# Reshaping a minibinder against oxidase UstYa

The surface we are looking at combines helices, short stretches of strand and two loops, with histidines and arginines set among hydrophobic side chains. It belongs to the oxidase UstYa from Agaricomycetes, and a helical minibinder of 93 residues lies across it. Nothing here has been measured: every structure and every effect comes from a prediction.

The target sequence: MLWSSSHSLTAWTFSGTTKYSYVAHDFPFSIPITGENPQRVRLTVEESANYPLSGWDSDDVWRSLGSNSAGYVRLGPLNRLFTLTMFHEMHCLRMLNLAFDPSNILSDDHITHCLGYLRQQVLCHPDLTLEPAGWQDRDLNSGEGATHLCWDWEAVYRLVDDNWSTWKRTREELVCDNSGVCVE

The starting binder: MSEEAYEIILALAEELRKKLKDVKEEYGDDDDEAIQALQFGIFALEDAIIYEDESKEILIDFAENYKEAARDQASEVIEAVIDAAQKAIDALE

Predicted structure:
């Protein structure tokens, strides 16, 4: 008997059933998940020295915001590749950071694409949190900005990482030859 | 990524940039499909350099998506983009 978690099924997991082939346009509007929504989390905007504009280690930090699969997931019976919008936005932020390095290889068109993508996502999901206009109304000693009520984004990272781990295992099994012995 | 693969992929991106410039000058915006294919081909090649570990899977997915999209409208530009993606994949093994 396989061990299963004794914890609640309140966290997001991938749906086990699907009516989609994932061929052409036959795929769902959003990633197919089930389970109760996680509790919302609070994010207080803060100034962070951990995400620098430039420097020898800047890209490593911005790259780390991507999942272990750079935001890609494999879905459907043919393991079709998709990206999630959240990680496409993270990719765009990384590209913008790289653009501050004169040695970067990214075209101006790529950077323009990223700016346009981010602009459209901000418009698509308008955050209505109020921030006082006066800078003196902020806590200057802590550097804290407004507090936002957010989805628990760690649940999204877990979903994407679990999906990618399963795909890597599946990919290794597909490389198994006709001898009937699989090499992982 | 090997230094050879890096140089090959960078050269392929430059080749597509030159082709994009030519397409825009000759046809303007009238050939939106060719312009899109070139732009996203260039982005895929640049991403392959930037992401290294995921490079081959990014390029494979890009090539397969464009082959499917081009099924009804084969064109010299779209085929060149797919060919560049395949050459980059081959360079990564």
């Amino acid at each position: 008997m396989l061990w299963s978690s004794s914890h609640s099924l309140t966290a997001w997991t991938f749906s086990g059933t699907t009516k989609y082939s994932y061929v052409a346009h036959d795929f769902p509007f959003s990633i197919p998940i089930t389970g109760e929504n996680p509790q919302r989390v609070r994010l207080t905007v803060e100034e962070s020295a951990n995400y620098p504009l430039s420097g020898w280690d800047s890209d490593d930090v911005w790259r780390s915001l991507g999942s272990n699969s750079a935001g890609y997931v494999r879905l459907g019976p043919l393991n079709r590749l998709f990206t999630l919008t959240m990680f496409h936005e993270m990719h765009c932020l990384r590209m913008l950071n790289l653009a501050f390095d004169p040695s970067n290889i990214l075209s101006d068109d790529h950077i323009t694409h990223c700016l346009g993508y981010l602009r459209q996502q901000v418009l698509c999901h308008p955050d209505l949190t109020l921030e006082p206009a006066g800078w003196q109304d902020r806590d200057l000693n802590s550097g804290e900005g407004a507090t936002h009520l957010c989805w628990d984004w760690e649940a999204v990272y877990r979903l994407v990482d679990d999906n990618w781990s399963t795909w890597k295992r599946t990919r290794e099994e597909l490389v198994c030859d006709n001898s009937g012995v699989c090499v992982e | 990524m090997s230094e050879e693969a890096y140089e090959i992929i960078l050269a392929l991106a430059e080749e597509l940039r030159k082709k994009l410039k030519d397409v825009k000058e000759e046809y303007g915006d009238d050939d939106d499909e060719a312009i899109q294919a070139l732009q996203f081909g260039i982005f895929a090649l640049e991403d392959a350099i930037i992401y290294e570990d995921e490079s081959k899977e990014i390029l494979i997915d890009f090539a397969e998506n464009y082959k499917e999209a081009a099924r009804d409208q084969a064109s010299e530009v779209i085929e060149a983009v797919i060919d560049a993606a395949q050459k980059a994949i081959d360079a990564l093994e």

Each candidate is compared with the template, our best design so far. As we go, residues numbered up to 62 are the binder's, and those from 63 onward are the target's.

## K24R, F43L and E46S

We begin with three changes. The binder's Lys24 grazes target Asp109, while Phe43 rests against Asp109, His110 and His113. Glu46 lies along the Ile105–Ser107 loop, hydrogen-bonding to Ser107 and His110.

Computed binding goes down sharply. The binder has no reliable placement, probably because the smaller side chains give up both aromatic packing and hydrogen bonds.

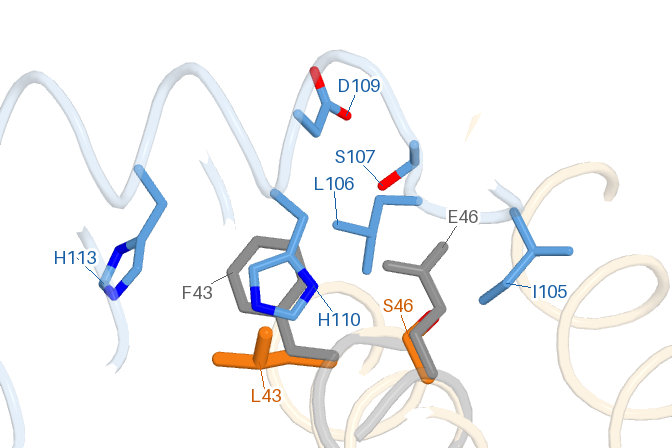
F43L and E46S overlaid on the template's pose near target Ile105–Ser107, Asp109, His110 and His113, with old side chains gray, new ones orange and target residues blue. Throughout, dashed lines are the polar contacts of just the one model drawn; the discussion ignores those that don't recur across predictions.

## F43M and E46K

The same histidine-facing pair now becomes methionine and lysine. This candidate is strongly disfavored by the calculation, and again its position is uncertain. Lysine cannot accept hydrogen bonds as glutamate does, which may explain much of the loss.

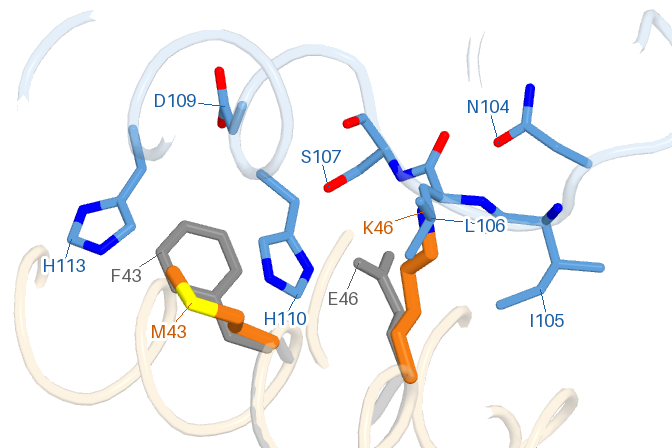
F43M and E46K overlaid on the template's pose beside target Asn104–Ser107, Asp109, His110 and His113.

## Q39K and I42V

On the binder's second helix, Gln39 brushes target Asp109 and Ile42 brushes Ser107. The pair of changes outperforms the template in silico and is carried forward. Lys39 makes no lasting contact here, and Val42 remains marginal. Positive charge near Asp109 might help, but the contacts offer no clear explanation.

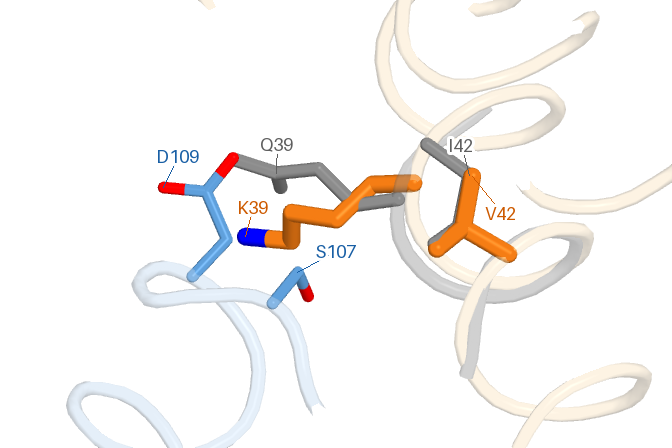
Q39K and I42V near target Ser107 and Asp109.

## A37E, E57D and F62V

Ala37 and Phe62 have no persistent target partners. Glu57, on the third helix, touches Trp164 and forms a salt bridge with Arg171.

Together the changes are predicted to be beneficial, giving us a new template. Asp57 keeps both partners and adds a salt bridge to Arg74 and a hydrogen bond to Trp167, while positions 37 and 62 still make no steady contact. The shorter acid may fit this basic site better, though we cannot credit it alone.

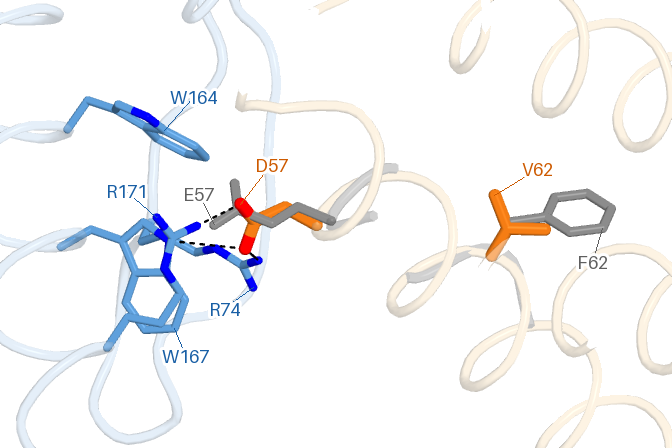
E57D and F62V, with target Arg74, Trp164, Trp167 and Arg171.

## Y51K and E54D

Tyr51, in a binder loop, nestles against target Ala70, Tyr72 and His91, hydrogen-bonding to the histidine. Glu54 touches Ser69.

We expect a weaker binder from this candidate. Lys51 hydrogen-bonds to Tyr72 instead of His91, Asp54 only skims its neighbors, and Asp57 loses Trp164. Giving up both a ring and some reach probably loosens the fit.

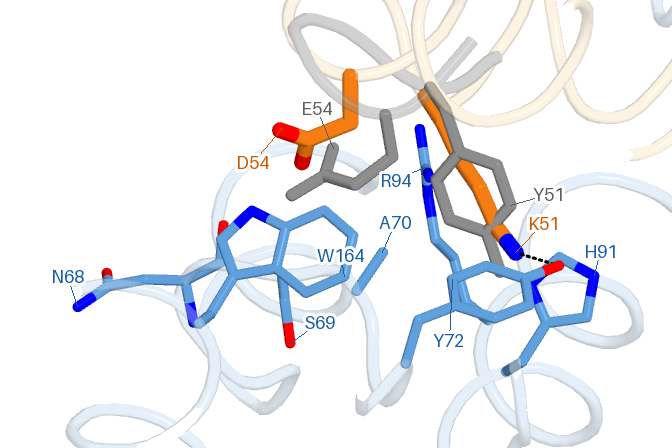
Y51K and E54D among target Asn68–Ala70, Tyr72, His91, Arg94 and Trp164.

## E15A and V42I

Glu15 has no regular contact with the target, and Val42 just reaches Ser107. These changes are predicted to be neutral, so the template stays. Ala15 and Ile42 are as peripheral as the residues they replace.

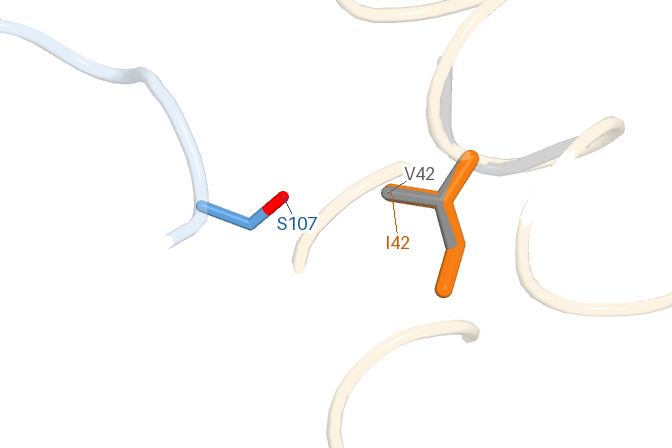
V42I beside target Ser107.

## E46D and D61W

Here we shorten Glu46, the partner of target Ser107 and His110, and enlarge Asp61, which touches Leu81. The candidate underperforms badly in silico. No dependable pose emerges; aspartate may fall short of the loop, or tryptophan may crowd the strand.

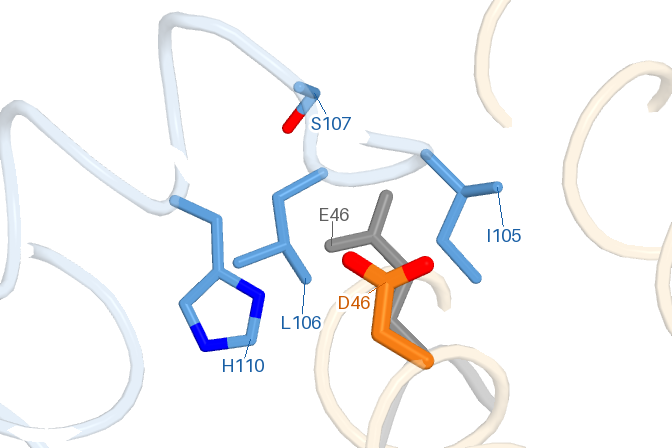
E46D with target Ile105–Ser107 and His110.

## F43D and D57S

Phe43 covers target Asp109, His110 and His113, while Asp57 bridges Arg74 and Arg171. Computed binding falls steeply. Asp43 hydrogen-bonds to His110 but leaves the other two, and Ser57 makes only glancing contacts. A new hydrogen bond apparently cannot repay the lost ring and salt bridges.

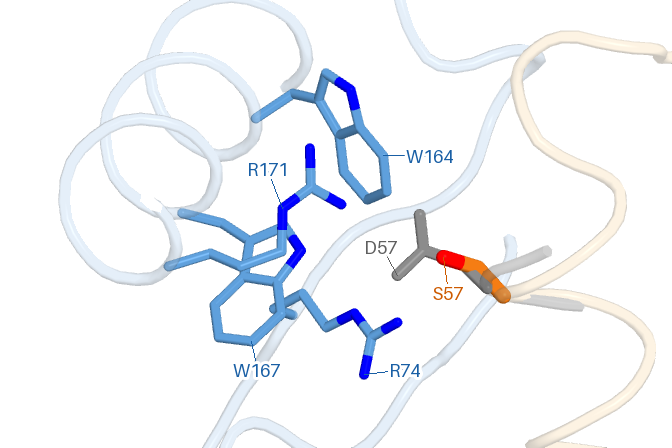
D57S facing target Arg74, Trp164, Trp167 and Arg171.

## L20K and I58E

The binder's Leu20 grazes target Asp109, and Ile58 leans on Tyr72. The calculation disfavors this pair. Lys20 gains a salt bridge to Asp109, but Lys24 loses its own, so one seems merely to replace the other. Glu58 hydrogen-bonds to Tyr72, yet an acid may suit that ring less well than isoleucine.

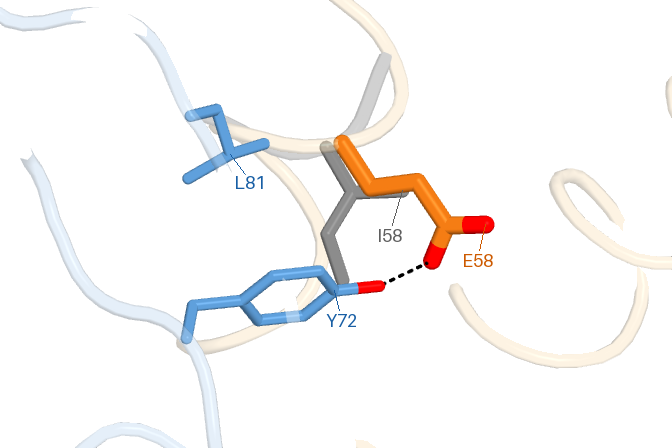
I58E near target Tyr72 and Leu81.

## D47N and I50F

Asp47 hydrogen-bonds to target His91. Ile50 sits against Arg94, Met95 and Leu98, with its backbone bonded to Arg94.

The predicted effect is deleterious. Asn47 switches to His110, Phe50 trades Met95 for Ile105 and Leu106, and the binder's Ile49 loses Ile105. The ring may be too bulky, though the lost His91 bond could matter too.

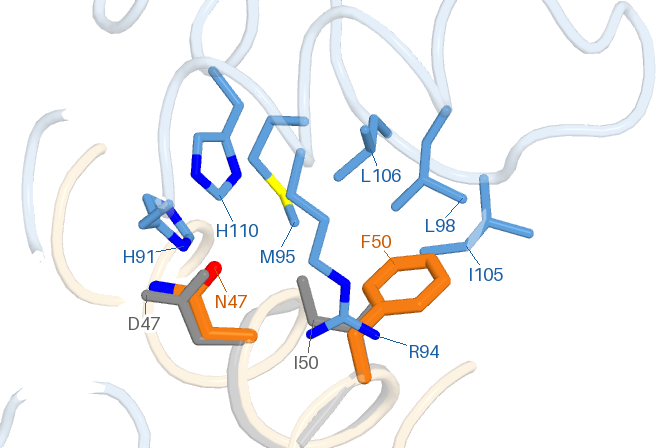
D47N and I50F with target His91, Arg94, Met95, Leu98, Ile105, Leu106 and His110.

## F43D, Y51L and D57S

These changes replace Phe43 at target His110 and His113, Tyr51 at His91, and Asp57 between the arginines. A much weaker binder is expected. Asp43 retains only His110, Leu51 only Tyr72, and Ser57 a hydrogen bond to Arg74. Since F43D and D57S already fare poorly together, we learn little about Leu51 itself.

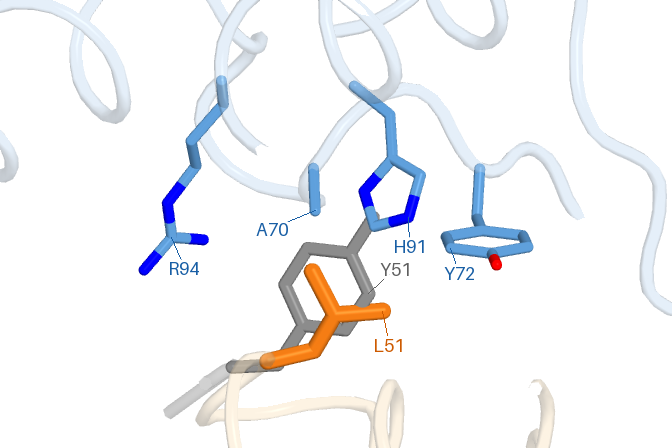
Y51L beside target Ala70, Tyr72, His91 and Arg94.

## I49L and I50L

Ile49 touches target Ile105, and Ile50 meets Arg94, Met95 and Leu98. Computed binding goes up, and both leucines join the template. Leu49 keeps Ile105, while Leu50 preserves the backbone bond to Arg94 and spans Met95, Leu98 and Ile105. Leucine's shape plausibly suits this hydrophobic patch, and it generally sits well in a helix.

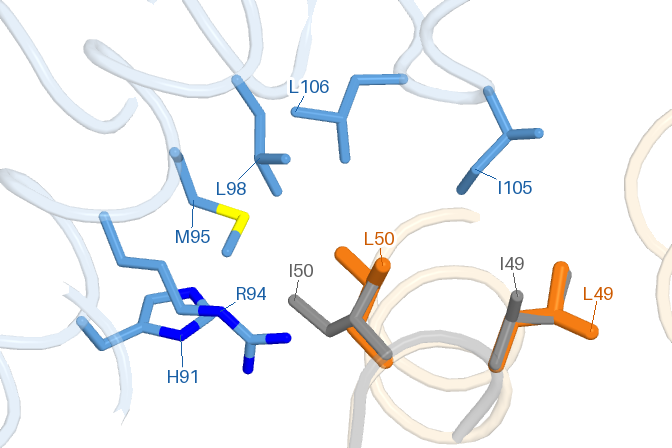
I49L and I50L against target His91, Arg94, Met95, Leu98, Ile105 and Leu106.

## Y6F and E52D

Tyr6, on the first helix, lightly touches target Ile105, and loop residue Glu52 does the same with Arg63. The changes are predicted to be strongly deleterious. Phe6 stays marginal and Asp52 loses touch. The third helix rearranges its contacts, with Asp57 losing Arg74, but this hardly explains so large a drop.

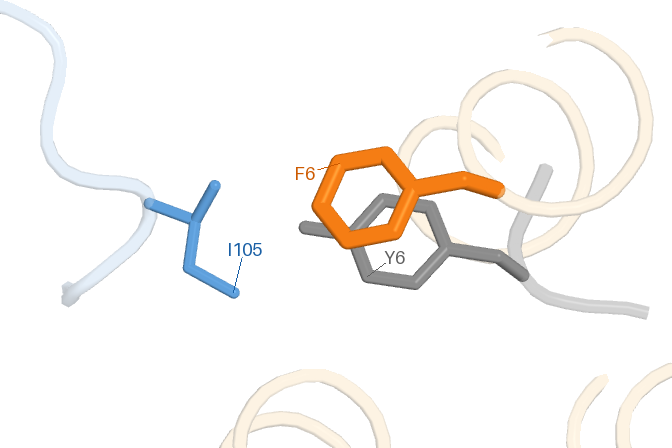
Y6F near target Ile105.

## E52S and D57L

Two acids are replaced: Glu52, at the fringe of target Arg63, and Asp57, held by two arginines and two tryptophans. This candidate underperforms by a wide margin in silico. Ser52 has no steady partner, and Leu57 scarcely reaches Arg74. Losing both salt bridges is the likely cost, although position 52 may contribute.

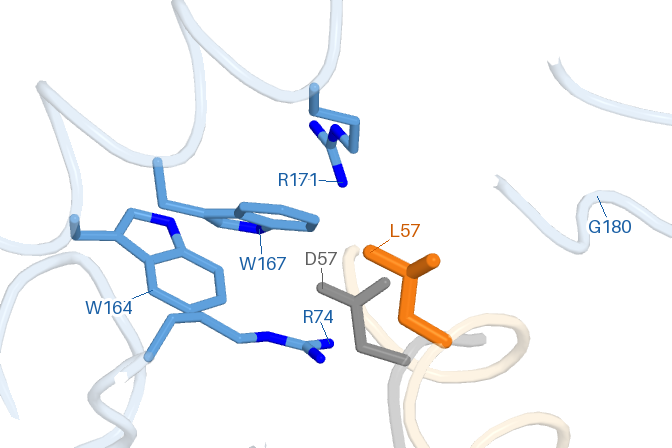
D57L with target Arg74, Trp164, Trp167, Arg171 and Gly180.

## F43M and E54R

Phe43 lies against target Asp109, His110 and His113. Glu54 contacts Ser69 and Ala70, hydrogen-bonding to the latter's backbone.

The calculation favors the template over this candidate. Met43 keeps the histidines but not Asp109. Arg54 bonds to the Ser69 backbone and reaches Tyr72 and Trp164, while Asp57 loses that tryptophan. Added positive charge may be unwelcome in this arginine-rich region.

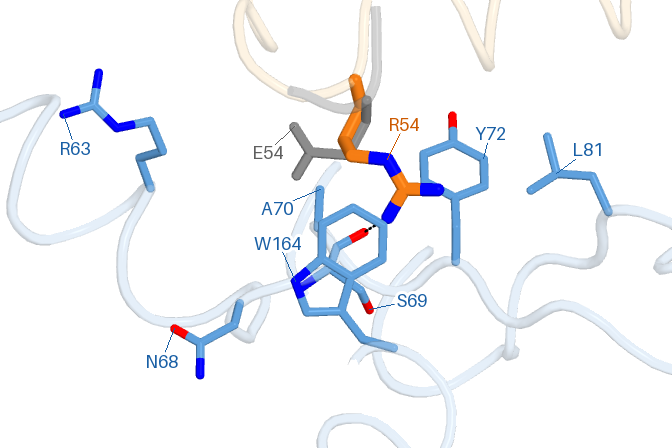
E54R among target Arg63, Asn68–Ala70, Tyr72, Leu81 and Trp164.

## V42A and E46D

Val42 brushes target Ser107, while Glu46 grips that serine, its loop and His110. The prediction is a far weaker binder. Ala42 loses contact, and Asp46 holds only His110. The charge is unchanged, so glutamate's extra length is probably what lets it engage the loop as well.

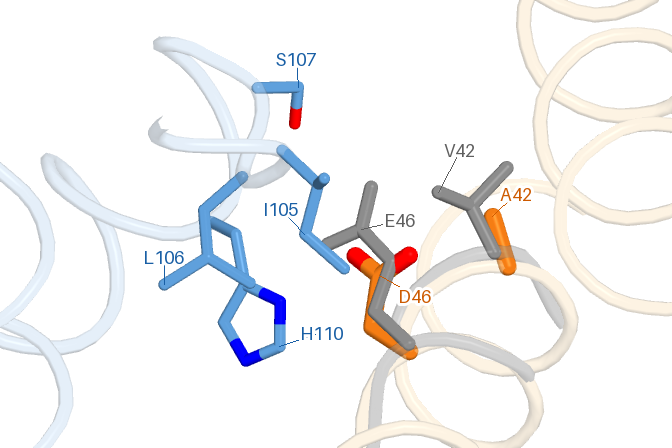
V42A and E46D beside target Ile105–Ser107 and His110.

## What this target wants

Our best design is the template completed by I49L and I50L, which also carries A37E, Q39K, I42V, E57D and F62V. It far outperforms the starting binder in silico, with a confidently modelled interface.

Its sequence: MSEEAYEIILALAEELRKKLKDVKEEYGDDDDEAIQELKFGVFALEDALLYEDESKDILIDVAENYKEAARDQASEVIEAVIDAAQKAIDALE

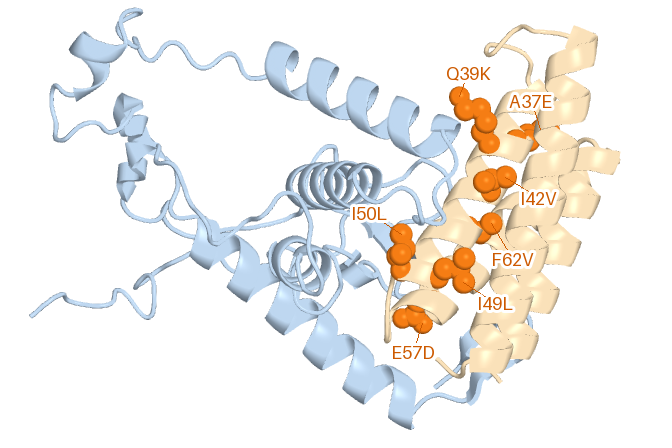
The final complex, with the target pale blue, the binder pale orange and side chains that differ from the start as orange spheres.

Since the changes came in groups, our lessons about single positions are inferences. On the second helix, the predictions favor phenylalanine at 43 against target His110 and His113, and a full-length glutamate at 46 bonding to Ser107 and His110. They favor leucines at 49 and 50 for the patch formed by Met95, Leu98 and Ile105.

Further along, they favor Tyr51 at target His91, Glu54 beside Ser69 and Ala70, and a hydrophobic residue at 58 against Tyr72. Position 57 does best with an acid, preferably aspartate, between Arg74 and Arg171.

The calculations argue against shortening or reversing the charge of Glu46, removing the ring at 43 or 51, enlarging position 50, or neutralizing 57. Even peripheral Tyr6 and Glu52 deserve caution. Several candidates gain a hydrogen bond or salt bridge and still lose predicted binding, so weigh each new contact against what it displaces.